# Mutating a minibinder against an Hsp90 activator homologue

A loop tryptophan, with tyrosine and phenylalanine nearby, marks the site studied here. The target is an Actinomycetes protein containing an Activator of Hsp90 ATPase homologue 1/2-like C-terminal domain.

Target sequence: MHVSAETVVPAPPGRVWELVTTPEGFARWYAFGGATIDLRPGGTMALRWDEHGVSAARVVDVQEGRLWSFRWEPGPGALVEISLLPAADGTDVRIVESGDLEDPGLSEMAWQSALGLLRDLALRED

Starting minibinder, 63 residues: LSHLTIEELEKLQAETKQGIKETDEAIKRNPGEDLIDKLHRLMRKLGQVTTALYAALVAKANQ

In silico complex, binder last:
């Protein structure tokens, strides 16, 4: 089972990569309470939403500038893949979450919402 | 059909936070793998609901 979300972010791929791979970037569109990300296969992650919510994950794959993925912990957790492709007016960003999803509709809505916030963030910084 | 209003998202966020609090208290009384798994699922749900809520609030502010 999987859900996906996709949008065009009006920024160059290098800038978008920074926004979707670094703790500082991630905190601006998804992990609002802060993030830690060791961006390498097997690296650990913690994503925070507020003073009460934190989720752990582990990096699976990193293809610099193009794609990276992580799996929610504890396992077995869903896999999240974030991929970038250059587009005419910016960068096409696609997020796919796959596995045993408890609420696929909520997952899809949340990723679409997150990509909307990422797009809005890029528009403000152009 | 997954279109939720700001009020529905606020209610869902509050319910999820309450569920986290109750589950954390239950773990303190009787730790177990099932309750720890539930806590982790609720924390991810909190992130999903919070993200959707913030996006809805931003969209409303832009109207």
């Amino acid at each position: 089972m999987h859900v996906s979300a996709e949008t065009v972010v009006p920024a160059p791929p290098g800038r978008v990569w920074e926004l979707v791979t670094t703790p500082e970037g991630f905190a601006r569109w998804y992990a609002f309470g802060g993030a830690t990300i060791d961006l390498r296969p097997g690296g650990t992650m913690a994503l925070r939403w507020d003073e009460h919510g934190v989720s752990a994950a582990r990096v699976v794959d990193v293809q610099e500038g193009r794609l990276w993925s992580f799996r929610w912990e504890p396992g077995p957790g869903a896999l999240v893949e974030i991929s970038l492709l250059p587009a005419a007016d910016g960068t096409d960003v696609r997020i796919v979450e796959s596995g045993d999803l408890e609420d696929p509709g909520l997952s899809e809505m949340a990723w679409q919402s997150a990509l909307g916030l990422l797009r809005d963030l890029a528009l403000r910084e152009d | 059909l997954s279109h939720l209003t700001i009020e529905e998202l606020e209610k869902l966020q509050a319910e999820t936070k309450q569920g986290i609090k109750e589950t954390d208290e239950a773990i303190k009384r009787n730790p177990g793998e099932d309750l720890i798994d539930k806590l982790h699922r609720l924390m991810r749900k909190l992130g999903q609901v919070t993200t959707a809520l913030y996006a809805a609030l931003v969209a409303k502010a832009n109207q």

Every structure and binding outcome below is a computed prediction, with nothing measured. Each trial mutates the best design so far, and its mutations carry forward only if it comes out ahead.

## Trial 1: S2Y, R44D

Q: What do S2Y and R44D do to the starting design?

A: They are predicted to weaken binding greatly, leaving no reliable pose. Binder Ser2, in a loop, only grazes the target, whereas Arg44 in helix 2 lies against target Trp72. Replacing that long, positive side chain with a short acid seems the likelier cause.

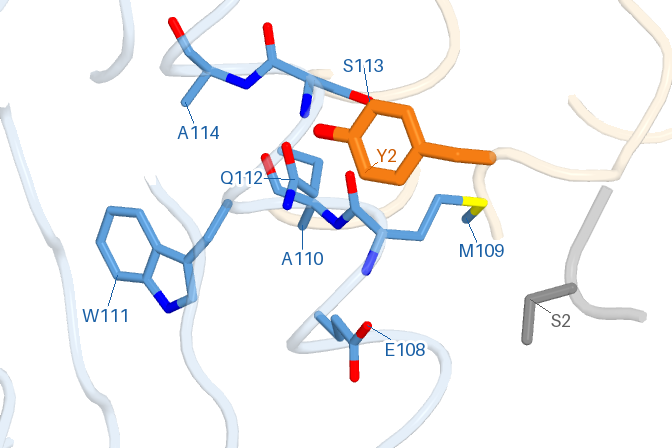
S2Y overlaid on the earlier pose, with the old side chain gray, the new one orange, and target residues including Met109 and Ser113 blue. These views use one predicted model apiece and draw its polar contacts as dashes; the text goes by what most predictions agree on, which may be fewer bonds.

## Trial 2: L9R, R44S, Y54W

Q: How do L9R, R44S and Y54W fare?

A: The variant comes out far behind in the prediction and cannot be placed confidently. The original binder residues meet target Met109, Trp72 and Phe32, respectively. Shortening Arg44 is again a suspect, though the other mutations may contribute.

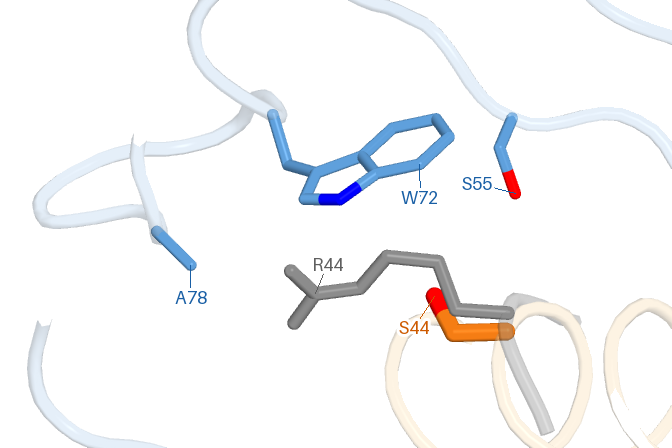
R44S overlaid on the earlier pose, near target Ser55 and Trp72.

## Trial 3: D37H, Q48H, T51S

Q: What follows from D37H, Q48H and T51S in helix 2?

A: This is a poorer predicted binder. Binder His37 reaches target Pro76, His48 hydrogen-bonds to target Tyr30 and Glu97, and Ser51 bonds to that tyrosine's backbone. However, the pose shifts, separating binder Lys17 from target Asp50 and binder Met43 from target Val54. Those losses may outweigh the new bonds.

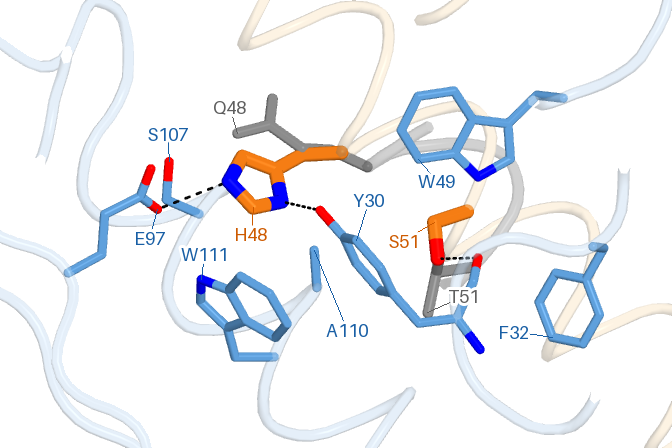
Q48H and T51S with target Tyr30, Trp49 and Glu97.

## Trial 4: Q48E, T51I, A52V

Q: How do Q48E, T51I and A52V affect binding?

A: They are predicted to strengthen it, and all carry forward. Binder Thr51 touches target Ser113 and Ala114; isoleucine adds Tyr30, Phe32, Trp49 and Ala110, plausibly filling a hydrophobic pocket. Binder Val52 covers target Ala110 as well as Met109.

Binder Glu48 keeps the hydrogen bond to target Ser107 but sits near the like-charged Glu97, which gains a salt bridge with binder Arg44. No mutation can take sole credit.

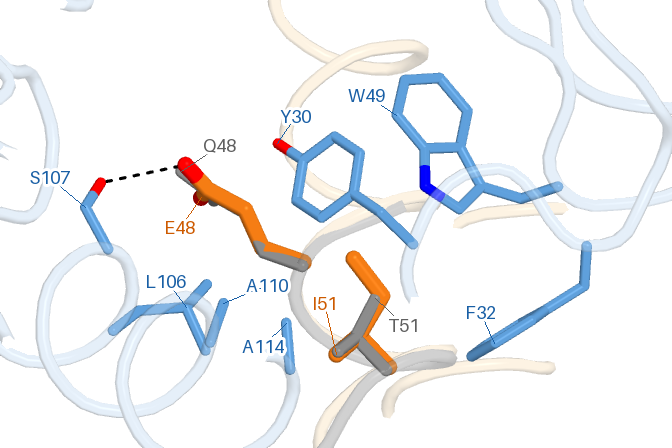
T51I and Q48E with target Tyr30, Phe32, Trp49 and Ser107.

## Trial 5: V49I, T50Y, L57W

Q: What happens when V49I, T50Y and L57W add bulk to helix 2?

A: The design is expected to be a weaker binder. Its Tyr50 rests on target Phe32 and Trp49, its Ile49 still meets target Leu106, and its Trp57 finds no lasting partner. Salt bridges to target Asp50 and Glu97 disappear, perhaps cancelling the added packing.

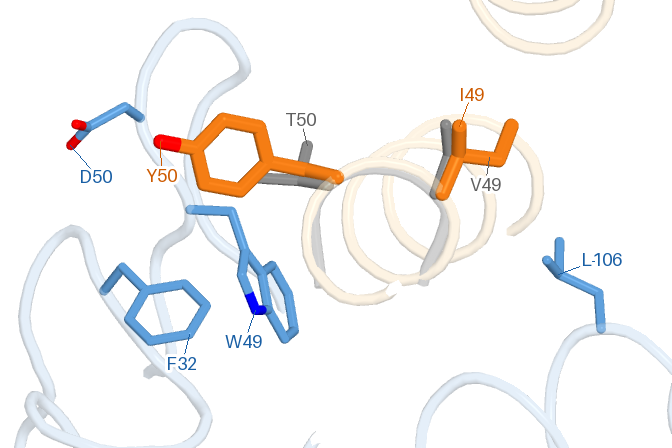
T50Y and V49I with target Phe32, Trp49 and Leu106.

## Trial 6: K38E, K45M

Q: What comes of replacing lysines through K38E and K45M?

A: The pair comes out behind in the prediction. Before and after, binder position 38 has no stable contact and position 45 only brushes target Leu106, so contacts explain little. Losing positive charge near an acidic target is one possible cause.

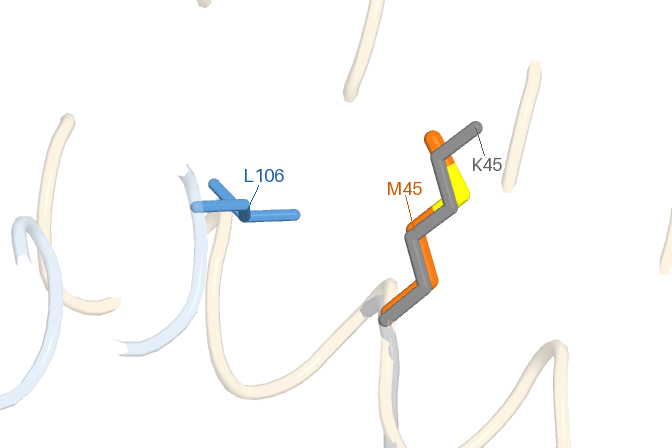
K45M beside target Leu106.

## Trial 7: L1Y, I51F

Q: How do the aromatic mutations L1Y and I51F fare?

A: They give a much poorer predicted binder, with no dependable pose. Beforehand, binder Leu1 touches target Leu106 and Ile51 occupies the aromatic pocket. Phenylalanine may be too large there, although L1Y could share the blame.

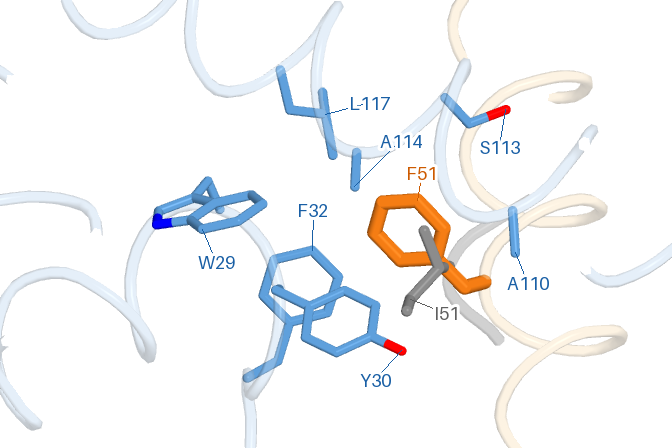
I51F among target Tyr30, Phe32 and Ala114.

## Trial 8: K17Y, I51K

Q: What about K17Y with I51K?

A: Binding is predicted to weaken sharply, and the pose is unresolved. Tyrosine in helix 1 cannot reproduce binder Lys17's salt bridge to target Asp50, while binder Lys51 would bury a charge in the hydrophobic pocket. Either could be costly.

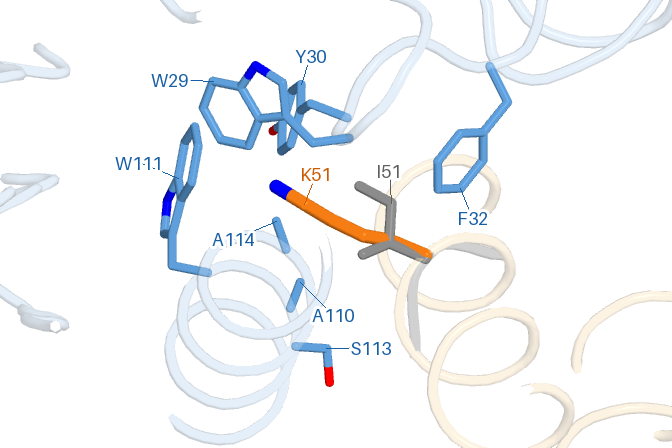
I51K overlaid on the earlier pose, near target Tyr30, Phe32 and Ala110.

## Trial 9: K17R, D37P, I51V

Q: What do K17R, D37P and I51V do?

A: Predicted binding stays about level. Binder Arg17 preserves the bridge to target Asp50, Val51 reaches the same pocket residues as isoleucine, and Pro37 gives up only a glancing contact with target Pro74. Preserving charge and branched shape appears sufficient.

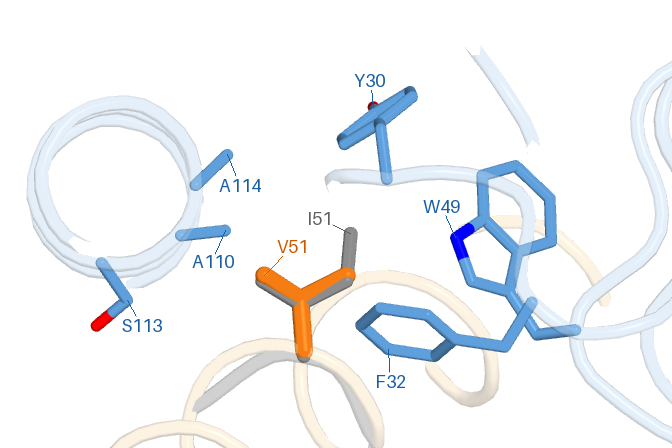
I51V with target Tyr30, Phe32 and Trp49.

## Trial 10: M43Q, V52A

Q: How does the design respond to M43Q and V52A?

A: It becomes a poorer predicted binder. Binder Met43 lies on target Gly53 and Val54, but glutamine only skims that stretch. Binder positions 51 and 52 both lose target Ala110, suggesting that valine helps keep this patch snug.

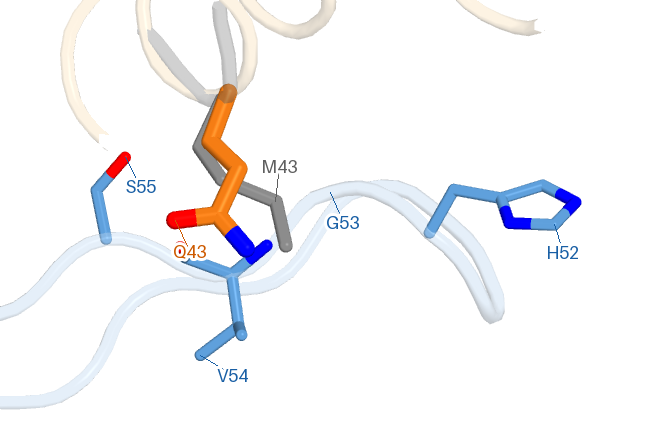
M43Q beside target His52, Gly53, Val54 and Ser55.

## Trial 11: M43Q, I51T, V52A

Q: What if I51T joins M43Q and V52A?

A: The variant falls far behind in the prediction. Binder Thr51 retains target Phe32, Ser113 and Ala114 but lacks Tyr30, Trp49 and Ala110. Only I51T differs from trial 10, so it accounts for the further decline. Threonine is shaped like the tolerated valine, which points to its polar hydroxyl as the problem.

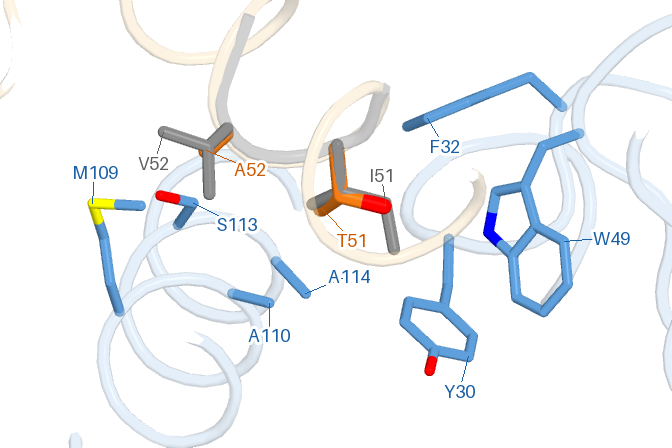
I51T and V52A with target Phe32, Met109 and Ala110.

## Trial 12: M43W, G47L

Q: What is the effect of M43W and G47L?

A: Expected binding is about the same. Binder Trp43 hydrogen-bonds to the target's His52 backbone, Leu47 covers target Trp49 and Gly53, and helix 1 gains contacts with His52. Contacts with target Leu106, Pro74 and Glu97 are lost elsewhere, apparently an even trade.

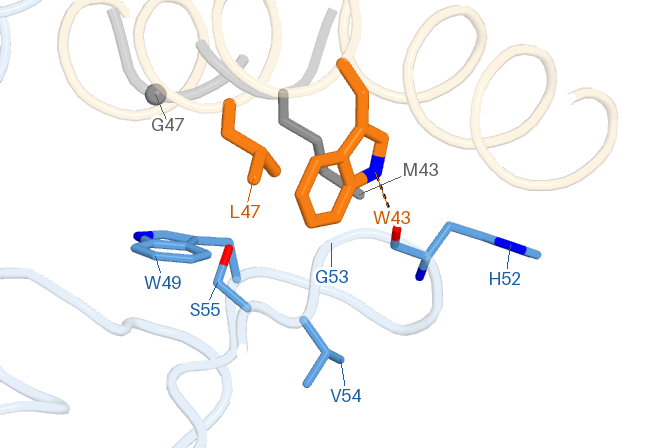
M43W and G47L near target Trp49 and His52, with the old binder overlaid on the new pose.

## Trial 13: R41W, I51L

Q: Where do R41W and I51L leave the design?

A: It comes out behind in the prediction. Binder Trp41 touches target Leu101 and Glu102 but forfeits the salt bridge to the latter. Binder Leu51, which branches farther from the backbone than isoleucine, loses target Trp49 and Ser113. Either charge or shape could be responsible.

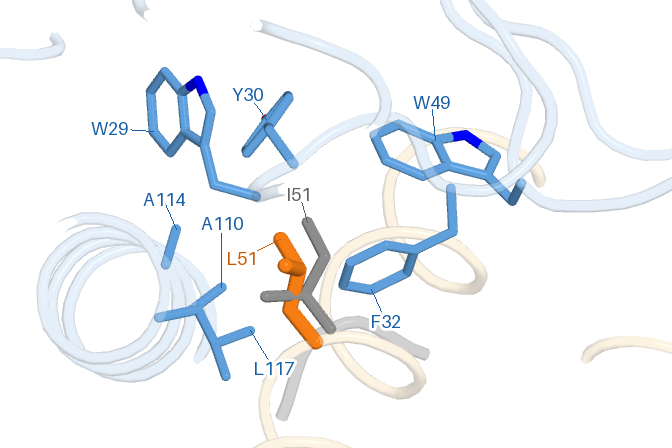
I51L with target Tyr30, Phe32 and Trp49.

## Trial 14: S2V, R44M

Q: What happens with S2V and R44M?

A: The prediction is essentially unchanged. Binder Val2 has no lasting contact, while Met44 stays against target Trp72 without arginine's bridge to Glu97. Alongside the aspartate and serine trials, this suggests that a long side chain matters more here than positive charge.

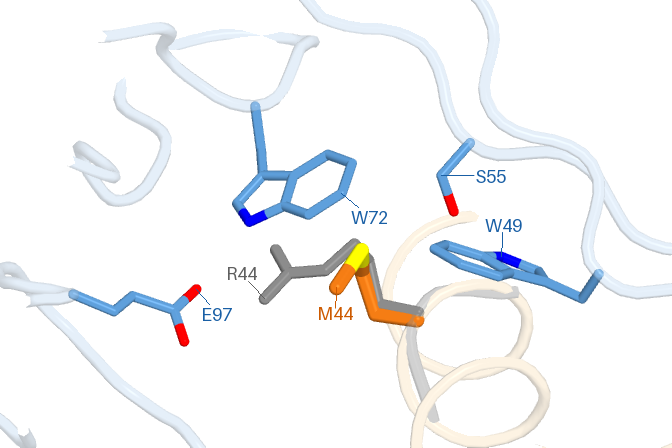
R44M with target Trp72 and Glu97.

## Trial 15: M43Q, V49T

Q: How does M43Q fare alongside V49T?

A: The variant is a comparable predicted binder, despite looser contact between binder Gln43 and target Val54, and between binder Thr49 and target Leu106. Both positions seem forgiving, which makes V52A the likelier cause of trial 10's decline.

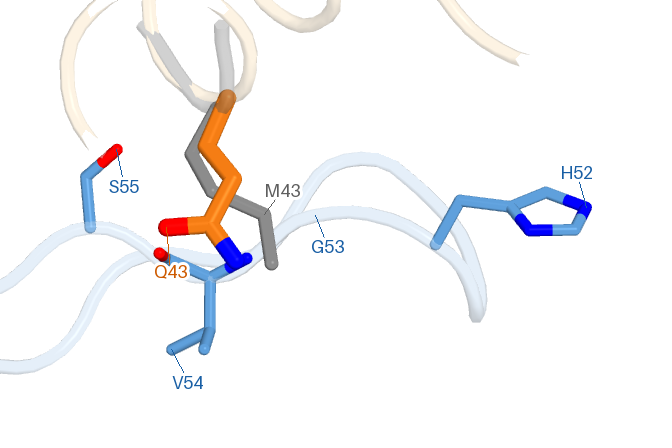
M43Q near target Gly53 and Val54.

## Trial 16: T50Y, Y54F

Q: What results from pairing T50Y with Y54F?

A: This is expected to be a stronger binder, and both mutations carry forward. Where threonine hardly reaches, binder Tyr50 lies against target Phe32, Trp49 and Asp50. Binder Phe54 keeps target Phe32 and Leu117 without a hydroxyl. In helix 1, Lys17 adds a bridge to target Glu51 and Ile20 meets target Asp50 and His52, though some packing is lost elsewhere.

Broader coverage of the target's Trp49 loop may explain the gain. T50Y also appears in trial 5, so its companions evidently matter.

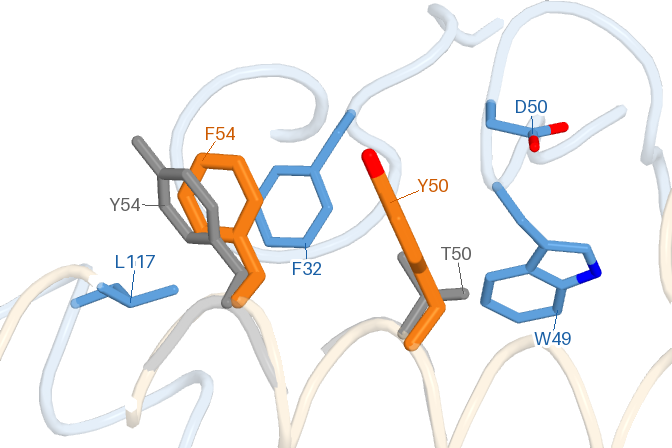
T50Y and Y54F with target Phe32, Trp49, Asp50 and Leu117.

## Trial 17: R41L, Y50Q, V58E

Q: What do R41L, Y50Q and V58E bring?

A: They are predicted to weaken binding. Binder Leu41 loses the bridges to target Asp100 and Glu102, and Gln50 trades ring packing for a hydrogen bond to the target's Trp49 backbone. Binder Glu58 sets a charge against target Leu117, and helix 1's recent gains vanish. Each may contribute.

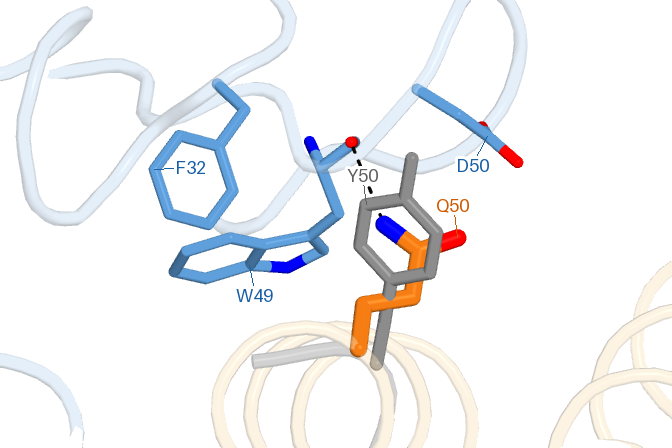
Y50Q with target Phe32, Trp49 and Asp50.

## Trial 18: M43L, K45L

Q: How do the leucines of M43L and K45L fare?

A: They roughly tie in the prediction. Binder Leu43 keeps target Trp49 but loses Gly53, while binder Leu45 touches target Glu102 as well as Leu106. Added packing may offset the lost bridge between binder Lys17 and target Asp50.

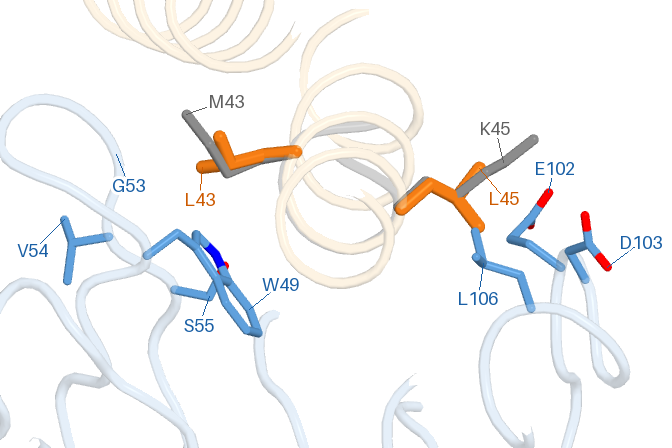
M43L and K45L with target Trp49, Glu102 and Leu106.

## Trial 19: V52Y, A55F

Q: What follows from V52Y and A55F?

A: The design is expected to be a far weaker binder, and no convincing pose emerges. Binder Val52 sits against target Met109 and Ala110, and binder Ala55 against target Ser113 and Leu117. Large rings probably cannot fit between these closely packed helices.

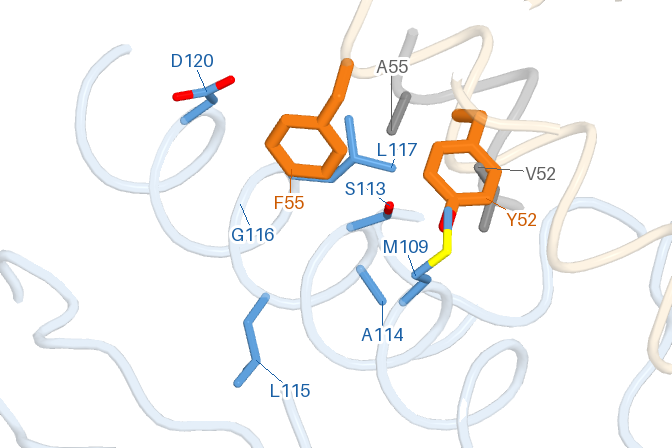
V52Y and A55F overlaid on the earlier pose, near target Met109, Ser113 and Leu117.

## What this target wants from a binder

The best design overall comes from trial 16 and carries Q48E, T50Y, T51I, A52V and Y54F. It is a far better predicted binder than the start, with a confidently modelled interface.

Final sequence: LSHLTIEELEKLQAETKQGIKETDEAIKRNPGEDLIDKLHRLMRKLGEVYIVLFAALVAKANQ

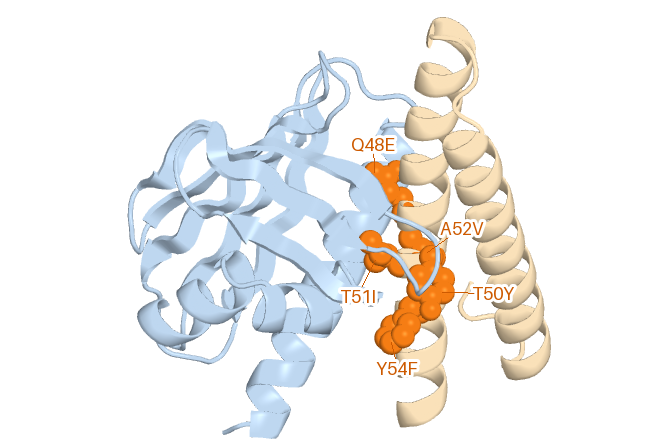
The final complex, with the target pale blue, the binder pale orange and the mutated side chains as orange spheres.

The predictions favor an interface carried by binder helix 2, with isoleucine or valine at position 51 in the pocket formed by target Tyr30, Phe32 and Trp49. Binder Tyr50 and Phe54 are favored as a pair beside it, while compact Val52 and Ala55 suit the target helix. Binder position 44 appears to need a long side chain against target Trp72, and Glu48 hydrogen-bonds to target Ser107.

Around this core, the predictions favor positive residues at binder positions 17 and 41, facing the target's acidic loops. They disfavor polar, charged or aromatic residues at binder position 51, short polar ones at 44, and large rings at 52 and 55. Most of these preferences are inferred from mutations made together.